User: The target is a BclA C-terminal domain-containing protein from Bacillaceae.

Target sequence: MILSGTDIPLPNDQQLNNVNVNGGSTTFTVQQSGTYELEYHVYLTTPLLVNSRIMLNGTELPDSVIVPVTAMDHLTKKATVNLNAGDTLSLQLYNLLGVAILTPGDPTKVTSLSITKK

Starting minibinder: QTDRFRAYYPYLFMYDPGEDENYPYQFPPDTTPEEIERIRREAEARVARARARARARARARAR

Here is the predicted structure of the unmutated complex.
Amino acid sequence: MILSGTDIPLPNDQQLNNVNVNGGSTTFTVQQSGTYELEYHVYLTTPLLVNSRIMLNGTELPDSVIVPVTAMDHLTKKATVNLNAGDTLSLQLYNLLGVAILTPGDPTKVTSLSITKK
Amino acid sequence: QTDRFRAYYPYLFMYDPGEDENYPYQFPPDTTPEEIERIRREAEARVARARARARARARARAR
Repeated sequence: MILSGTDIPLPNDQQLNNVNVNGGSTTFTVQQSGTYELEYHVYLTTPLLVNSRIMLNGTELPDSVIVPVTAMDHLTKKATVNLNAGDTLSLQLYNLLGVAILTPGDPTKVTSLSITKK
Repeated sequence: QTDRFRAYYPYLFMYDPGEDENYPYQFPPDTTPEEIERIRREAEARVARARARARARARARAR
């Protein structure tokens, strides 16, 4: 089932080395080709049954997908992927059947995306 | 080298089947926890009413 997703804005405490960011901080463009490790954490104020994924150039990156079988308040995934310079990445929630709120961040519980070139 | 991006402020994500819209809502930076909870409760009530309307439409169609 193809479901509309919502990009998670990630505007805070940005550490920019090889990535350009759009004005809404939802889309991250890698500047160098190579092998990347992508890691994300999503923290929710209450456990919910919701899916998460990374979109690569507007298309779901399969190794990044979490489809929980039970309600979760923390979604975390790593994926390794070969990217070309100019590829775009976004972190999404999708298949939400209700209301979700991201936990207000502190160093221990913060929704984040890390993009590491190997 | 690692590029890292974070969301310190809460964002509300809502599915509303009656409206066919799914919009993130960014709370203003100075929004208090009490106001966030109020908005969450209002959003949940909106979703509950939308689901009730969707169920009523599905029943009408199945007859």

Expert: All structures and outcomes here are computed predictions, plausible but unconfirmed by measurement.

User: What do Phe5→Lys and Leu12→Tyr do to the starting binder?

Expert: Phe5, on the binder's first strand, sits among target Leu10, Leu16, Val19, Val21, Phe28 and Ile115. Leu12, on its second strand, touches target Val99 and Ile101. Predicted binding is greatly reduced, and no reliable pose emerges. Burying lysine's charge among hydrophobic residues is probably costly, though Tyr12 may contribute.

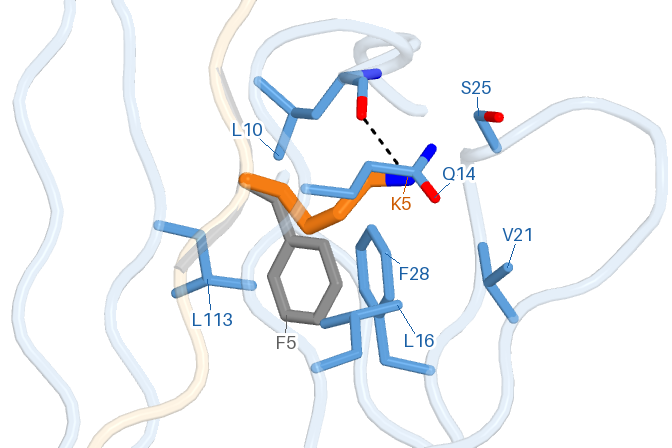
Phe5→Lys, with the old side chain gray, the new one orange, and target residues including Leu10, Val21 and Phe28 blue. Here and below, any dashes link polar atoms that lie close in one sampled model; the discussion ignores those that don't recur across predictions.

User: What about Arg4→Thr with Pro24→Arg?

Expert: Arg4, on the first strand, touches target Gln15 and hydrogen-bonds to Ser114; Pro24, on the third, meets target Thr6. Computed binding goes up, making this design the incumbent, the basis for further changes. Thr4 keeps the Ser114 bond, while Arg24 reaches target Pro9 and bonds to Asp7's backbone. That longer reach may help, but neither change is isolated.

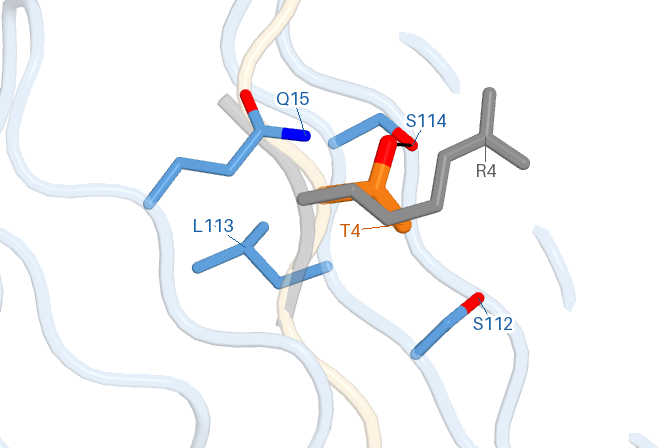
Arg4→Thr beside target Gln15 and Ser114.

User: And Ala7→Ile with Phe13→Ile?

Expert: Ala7, in a binder loop, touches target Leu10. Phe13, on the second strand, nestles against target Thr6, Ile8, Leu93 and Leu102. The design is predicted to bind far more weakly, with no dependable pose. Branched isoleucine may be a poor substitute for the broad ring at 13.

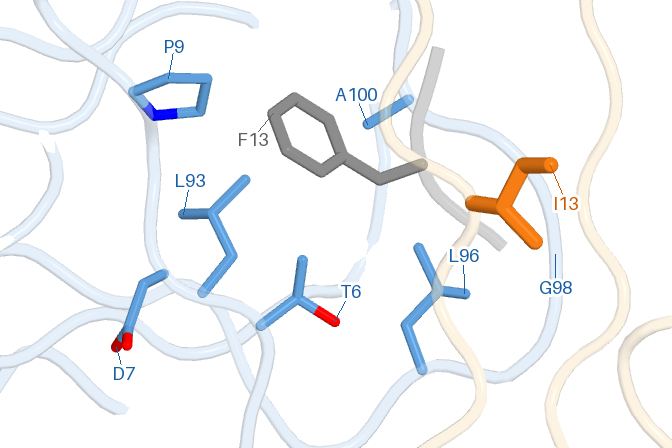
Phe13→Ile near target Thr6, Leu93 and Ala100.

User: How do Tyr8→Ser and Leu12→Ser fare?

Expert: The binder's loop residue Tyr8 contacts target Asn12, Asp13 and Val110, while Leu12 covers target Val99 and Ile101. Computed binding falls sharply, leaving the binder's placement uncertain. Two small polar serines probably give up too much packing surface.

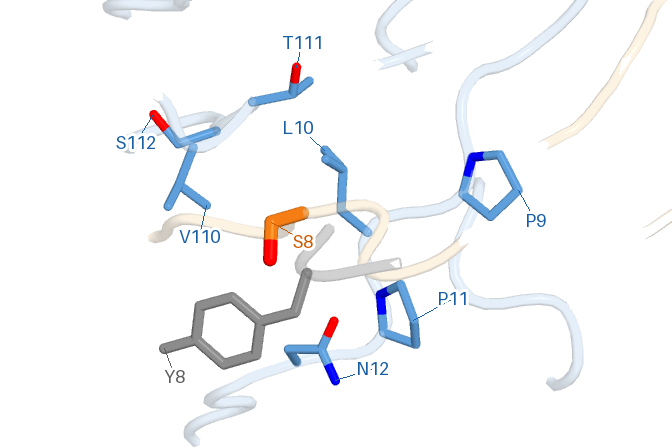
Tyr8→Ser, overlaid on the incumbent's pose, near target Asn12 and Val110.

User: What happens with Phe5→Leu and Arg51→Met?

Expert: Phe5 fills its hydrophobic pocket, and Arg51, on the binder's helix, bonds to target Leu97's backbone. Predicted binding is reduced. Leu5 still touches target Leu10 and Phe28 but misses Val19, Val21 and Ile115; Met51 only grazes Leu97. Both an underfilled pocket and the lost hydrogen bond could matter.

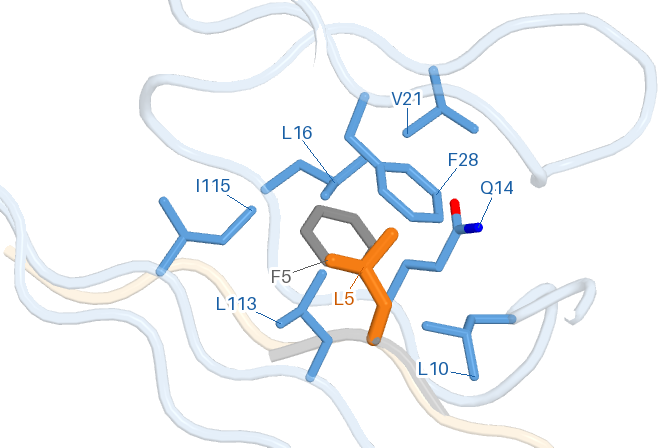
Phe5→Leu among target Leu10, Val21, Phe28 and Ile115.

User: And Phe5→Tyr with Leu12→Lys?

Expert: Both original residues meet nonpolar target surface, around Phe28 and Val99 respectively. The pair is predicted to destabilize the complex severely, and no trustworthy pose results. Adding a hydroxyl and a charge at hydrophobic sites may be responsible, in unknown proportions.

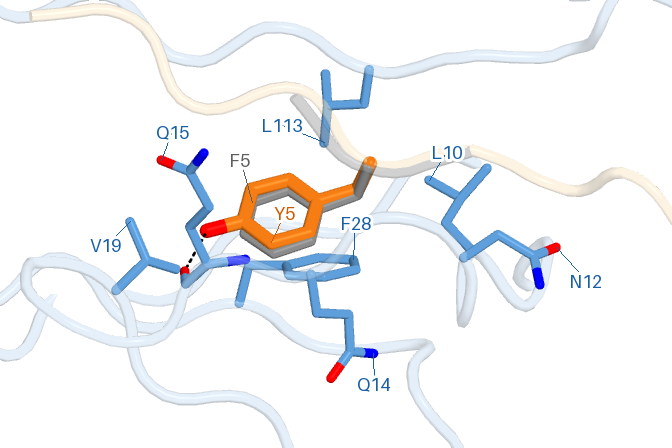
Phe5→Tyr near target Leu10, Gln15 and Phe28.

User: What about Thr4→Tyr and Arg6→Leu?

Expert: On the first strand, Thr4 bonds to target Ser114, while Arg6 touches target Asn12 and Val110 and forms a salt bridge with Asp13. Computed binding drops steeply. There is no reliable pose to inspect, but leucine cannot keep the salt bridge, and tyrosine may crowd the strand.

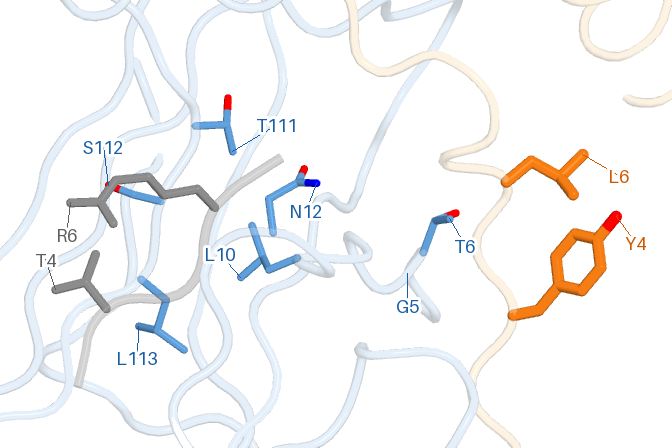
Thr4→Tyr and Arg6→Leu, overlaid on the incumbent's pose, near target Asn12, Ser112 and Leu113.

User: What do Asp3→Ser and Ala7→Ser do?

Expert: Asp3, on the first strand, touches target Val19, and Ala7 touches target Leu10. Predicted binding is essentially unchanged, so the incumbent stays. The serines preserve those contacts, and Ser3 bonds to target Asn17's backbone. New backbone bonds elsewhere may offset losses such as binder Arg6's salt bridge.

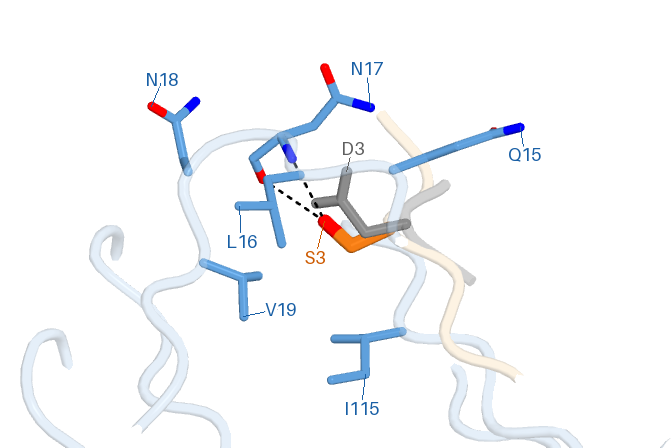
Asp3→Ser beside target Asn17 and Val19.

User: How about Ala7→Ile, Tyr8→Arg and Met14→Tyr?

Expert: Ala7 meets target Leu10, Tyr8 lies against target Asn12, Asp13 and Val110, and second-strand Met14 touches target Val99. This design is predicted to bind more tightly and becomes the incumbent. Ile7 reaches target Leu102, Thr103, Pro104 and Thr111; Arg8 shifts to target Pro11; Tyr14 stays on Val99. Fuller packing at 7 is a plausible but unisolated cause. It also suggests that Phe13→Ile drove the earlier loss with paired isoleucines.

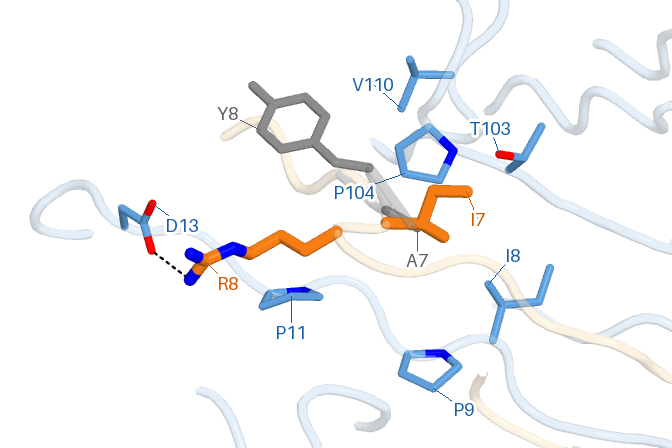
Ala7→Ile and Tyr8→Arg near target Pro11, Thr103 and Pro104.

User: What follows from Asp3→Ala, Arg8→Tyr and Arg24→Val?

Expert: Asp3 now hydrogen-bonds to target Asn17 and Asn18, Arg8 touches target Pro11, and Arg24 bonds to target Asp7's backbone. Computed binding goes down sharply. Tyr8 recovers its former neighbors, but Ala3 and Val24 merely rest against target Val19 and Pro9. Losing their predecessors' side-chain hydrogen bonds probably hurts.

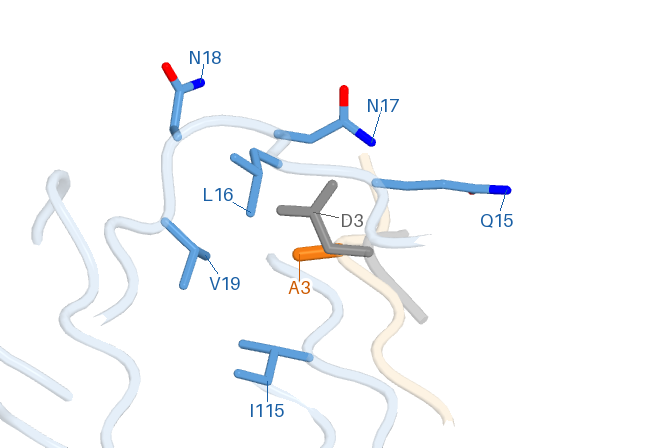
Asp3→Ala beside target Asn17, Asn18 and Val19.

User: And Phe13→Leu with Asn22→Arg?

Expert: Phe13 contacts target Thr6, Ile8, Leu93 and Leu102; Asn22, on the third strand, bonds to target Ser4. Predicted binding is much reduced. Leu13 loses Ile8 and Leu93, while Arg22 bonds to target Gly5's backbone instead. Leucine seems too small to span the ring's pocket.

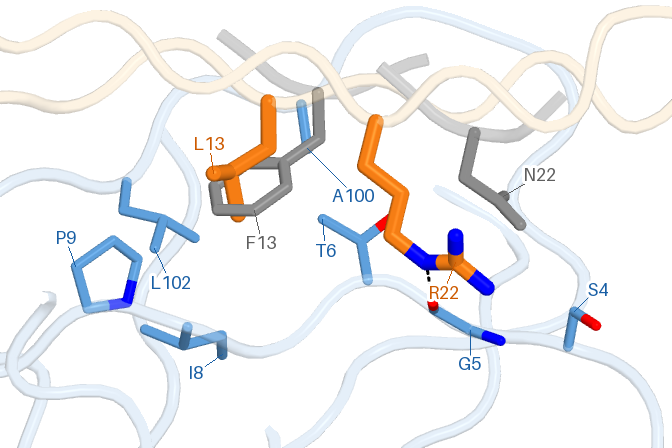
Phe13→Leu and Asn22→Arg near target Ser4, Gly5, Ile8 and Leu102.

User: What about Ile7→Ala and Phe13→Ile?

Expert: Ile7 lies along target Leu102 to Pro104, and Phe13 reaches target Ile8 and Leu93. The changes are predicted to destabilize the complex greatly. All those contacts vanish although both positions keep their backbone bonds, suggesting that backbone pairing needs side-chain packing to support it.

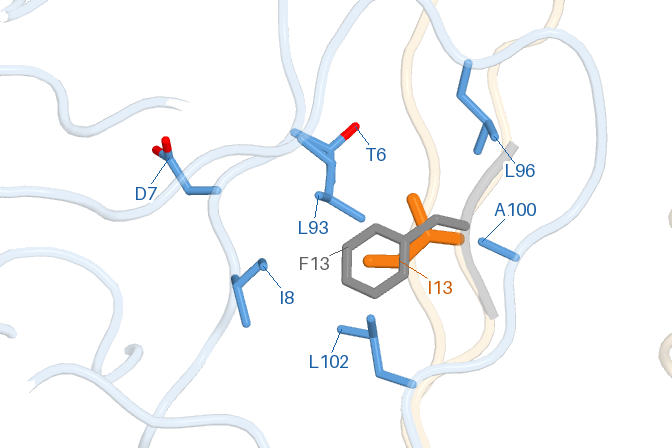
Phe13→Ile among target Ile8, Leu93 and Leu102.

User: How do Pro10→Ile and Arg63→Gln fare?

Expert: Pro10, in the loop before the second strand, touches target Thr103 and Pro104. Arg63, at the binder's end, has no lasting target contact. Predicted binding is improved, and this becomes the incumbent. Ile10 touches only Thr103, and Gln63 remains unengaged, so the contacts do not explain the gain.

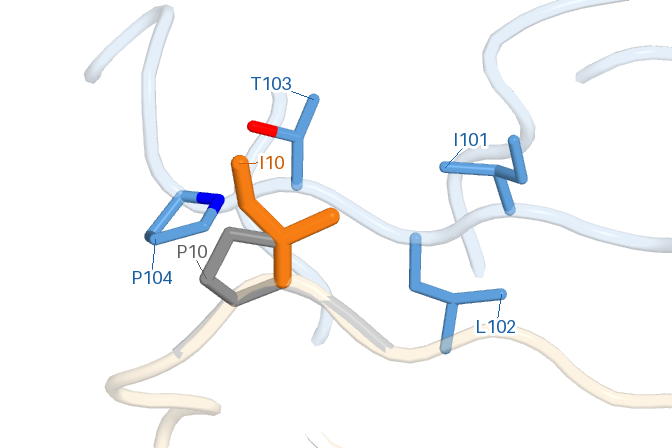
Pro10→Ile beside target Thr103 and Pro104.

User: What about Thr4→Gln with Phe5→Leu?

Expert: Thr4 bonds to target Ser114, and Phe5 occupies the pocket around target Phe28. Computed binding goes down. Gln4 only brushes the target, and Leu5 loses target Leu16, Val19, Val21 and Ile115. Leucine again appears to underfill the pocket, though the missing bond may add to the cost.

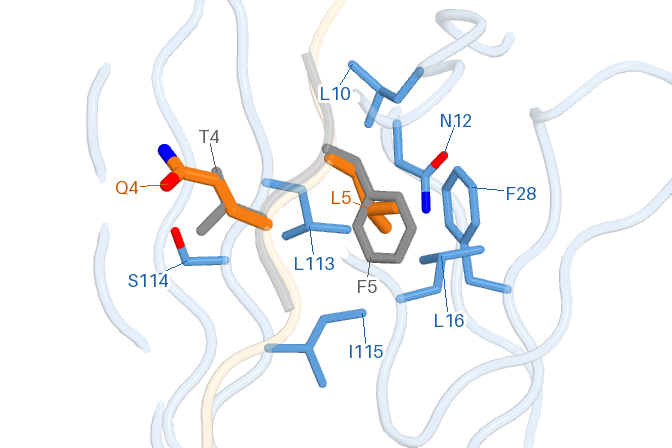
Thr4→Gln and Phe5→Leu near target Phe28, Ser114 and Ile115.

User: And Asp3→Ile, Phe5→Tyr and Ile7→Ser?

Expert: Asp3 bonds to the target backbone from Asn17 to Val19, Phe5 fills its pocket, and Ile7 covers target Leu102 to Pro104. The design is predicted to bind more weakly. Tyr5 fits, bonding to target Gln15's backbone. Ile3 forfeits aspartate's side-chain bonds, and Ser7 trades that covered stretch for target Leu10 and a bond to Pro9's backbone. The cost may therefore lie largely at 3 and 7.

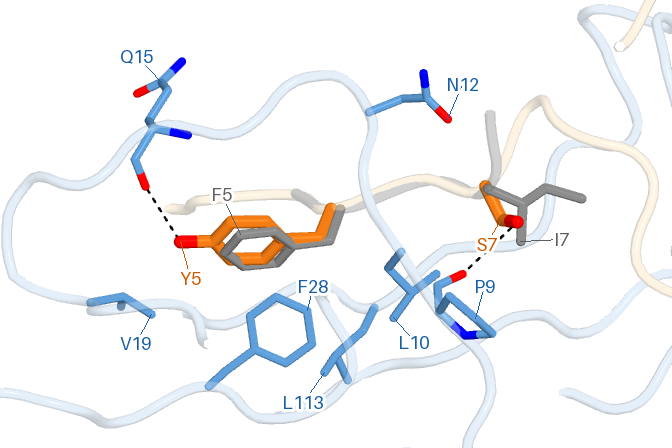
Phe5→Tyr and Ile7→Ser near target Pro9, Gln15 and Phe28.

User: What do Ile7→Leu, Tyr11→His and Arg51→Val do?

Expert: Ile7 contacts target Leu102 to Pro104 and Thr111, second-strand Tyr11 rests on target Pro9, and Arg51 touches target Leu97. Computed binding falls a long way. Leu7's side chain keeps only Leu102, His11 stays on Pro9, and Val51 loses steady contact. Isoleucine's branching may suit this spot better, but any of the changes could contribute.

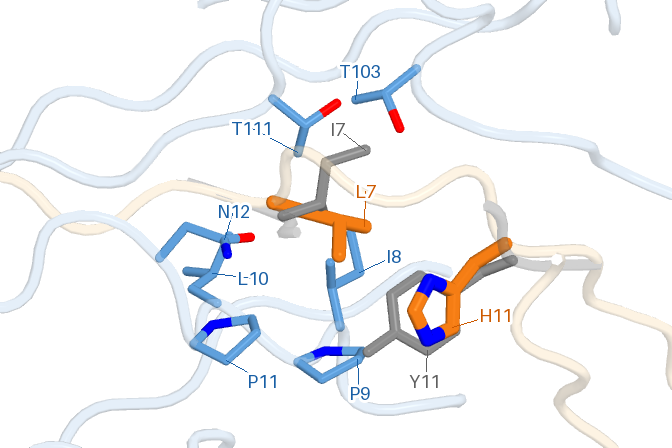
Ile7→Leu and Tyr11→His near target Pro9, Thr103 and Thr111.

User: How about Ile7→Gly, Glu21→His and Asn22→Thr?

Expert: Ile7 sits against the patch around target Thr103. On the third strand, Glu21 has no stable target contact and Asn22 bonds to target Ser4. Predicted binding is reduced. Gly7 gains a backbone bond to Thr103, His21 stays clear, and Thr22 swaps the Ser4 bond for contact with target Thr6. Lost packing and a floppier loop are plausible causes.

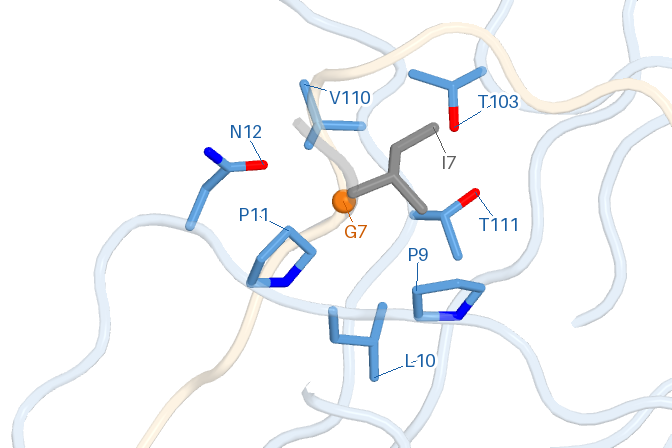
Ile7→Gly near target Thr103 and Thr111.

User: What happens with Arg8→Tyr, Phe13→Ala and Ala43→Ile?

Expert: Arg8 now forms a salt bridge with target Asp13, Phe13 fills the pocket by target Ile8 and Leu93, and helical Ala43 touches target Val99. The design is predicted to bind much more weakly. Tyr8 hydrogen-bonds to Asp13 and Ile43 keeps Val99, but Ala13 retains only its backbone bond. The emptied pocket is the likeliest cause.

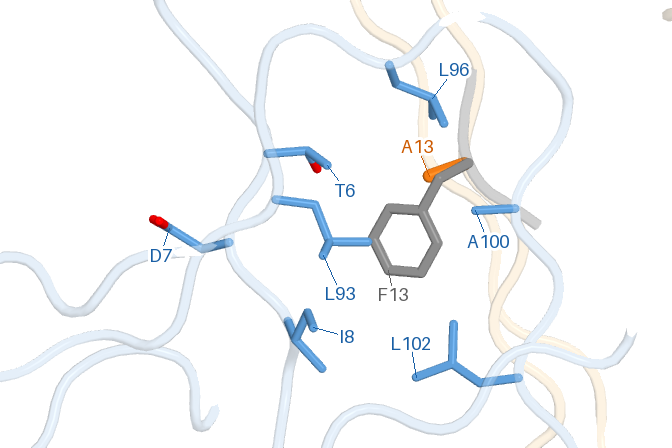
Phe13→Ala among target Ile8, Leu93 and Leu102.

User: And Tyr11→Leu with Asn22→Gln?

Expert: Tyr11 lies on target Pro9, and Asn22 bonds to target Ser4. Computed binding goes down. Leu11 keeps Pro9 and adds packing against target Leu102, while Gln22 bonds to target Thr6 instead. These contacts offer no clear explanation.

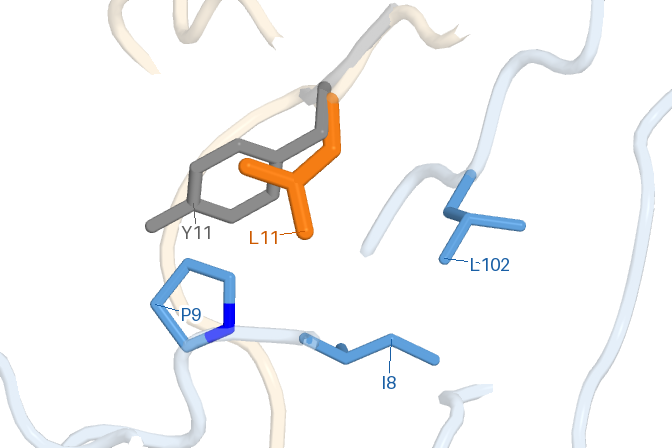
Tyr11→Leu beside target Ile8, Pro9 and Leu102.

User: Which design is best overall?

Expert: The incumbent carrying Arg4→Thr, Ala7→Ile, Tyr8→Arg, Pro10→Ile, Met14→Tyr, Pro24→Arg and Arg63→Gln. Its predicted binding is greatly improved over the start, with a confidently modelled interface.

Its sequence: QTDTFRIRYIYLFYYDPGEDENYRYQFPPDTTPEEIERIRREAEARVARARARARARARARAQ

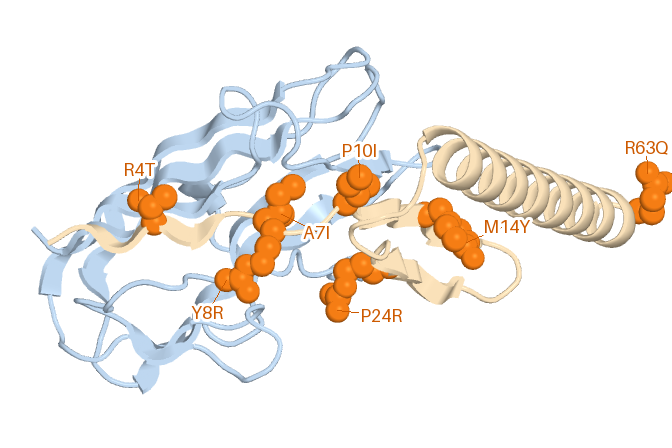
The final complex, with the target pale blue, the binder pale orange and changed side chains as orange spheres.

User: What does this target want from a binder?

Expert: The predictions favor two strands that pair with the target's backbone, each anchored by an aromatic ring: binder Phe5 among target Leu10, Val21, Phe28 and Ile115, and binder Phe13 against target Ile8, Leu93 and Leu102. Between them, they favor hydrophobic Ile7 by target Thr103 and Leu12 over target Val99 and Ile101. At the edges, they favor hydrogen-bonding side chains, with binder Asp3, Thr4, Asn22 and Arg24 meeting target Asn17, Ser114, Ser4 and Asp7 respectively.

They disfavor shrinking either anchor, burying a charge at 5, putting polar residues at 12 and stripping the edge hydrogen bonds. Because the changes come in groups, each single-position preference remains an inference.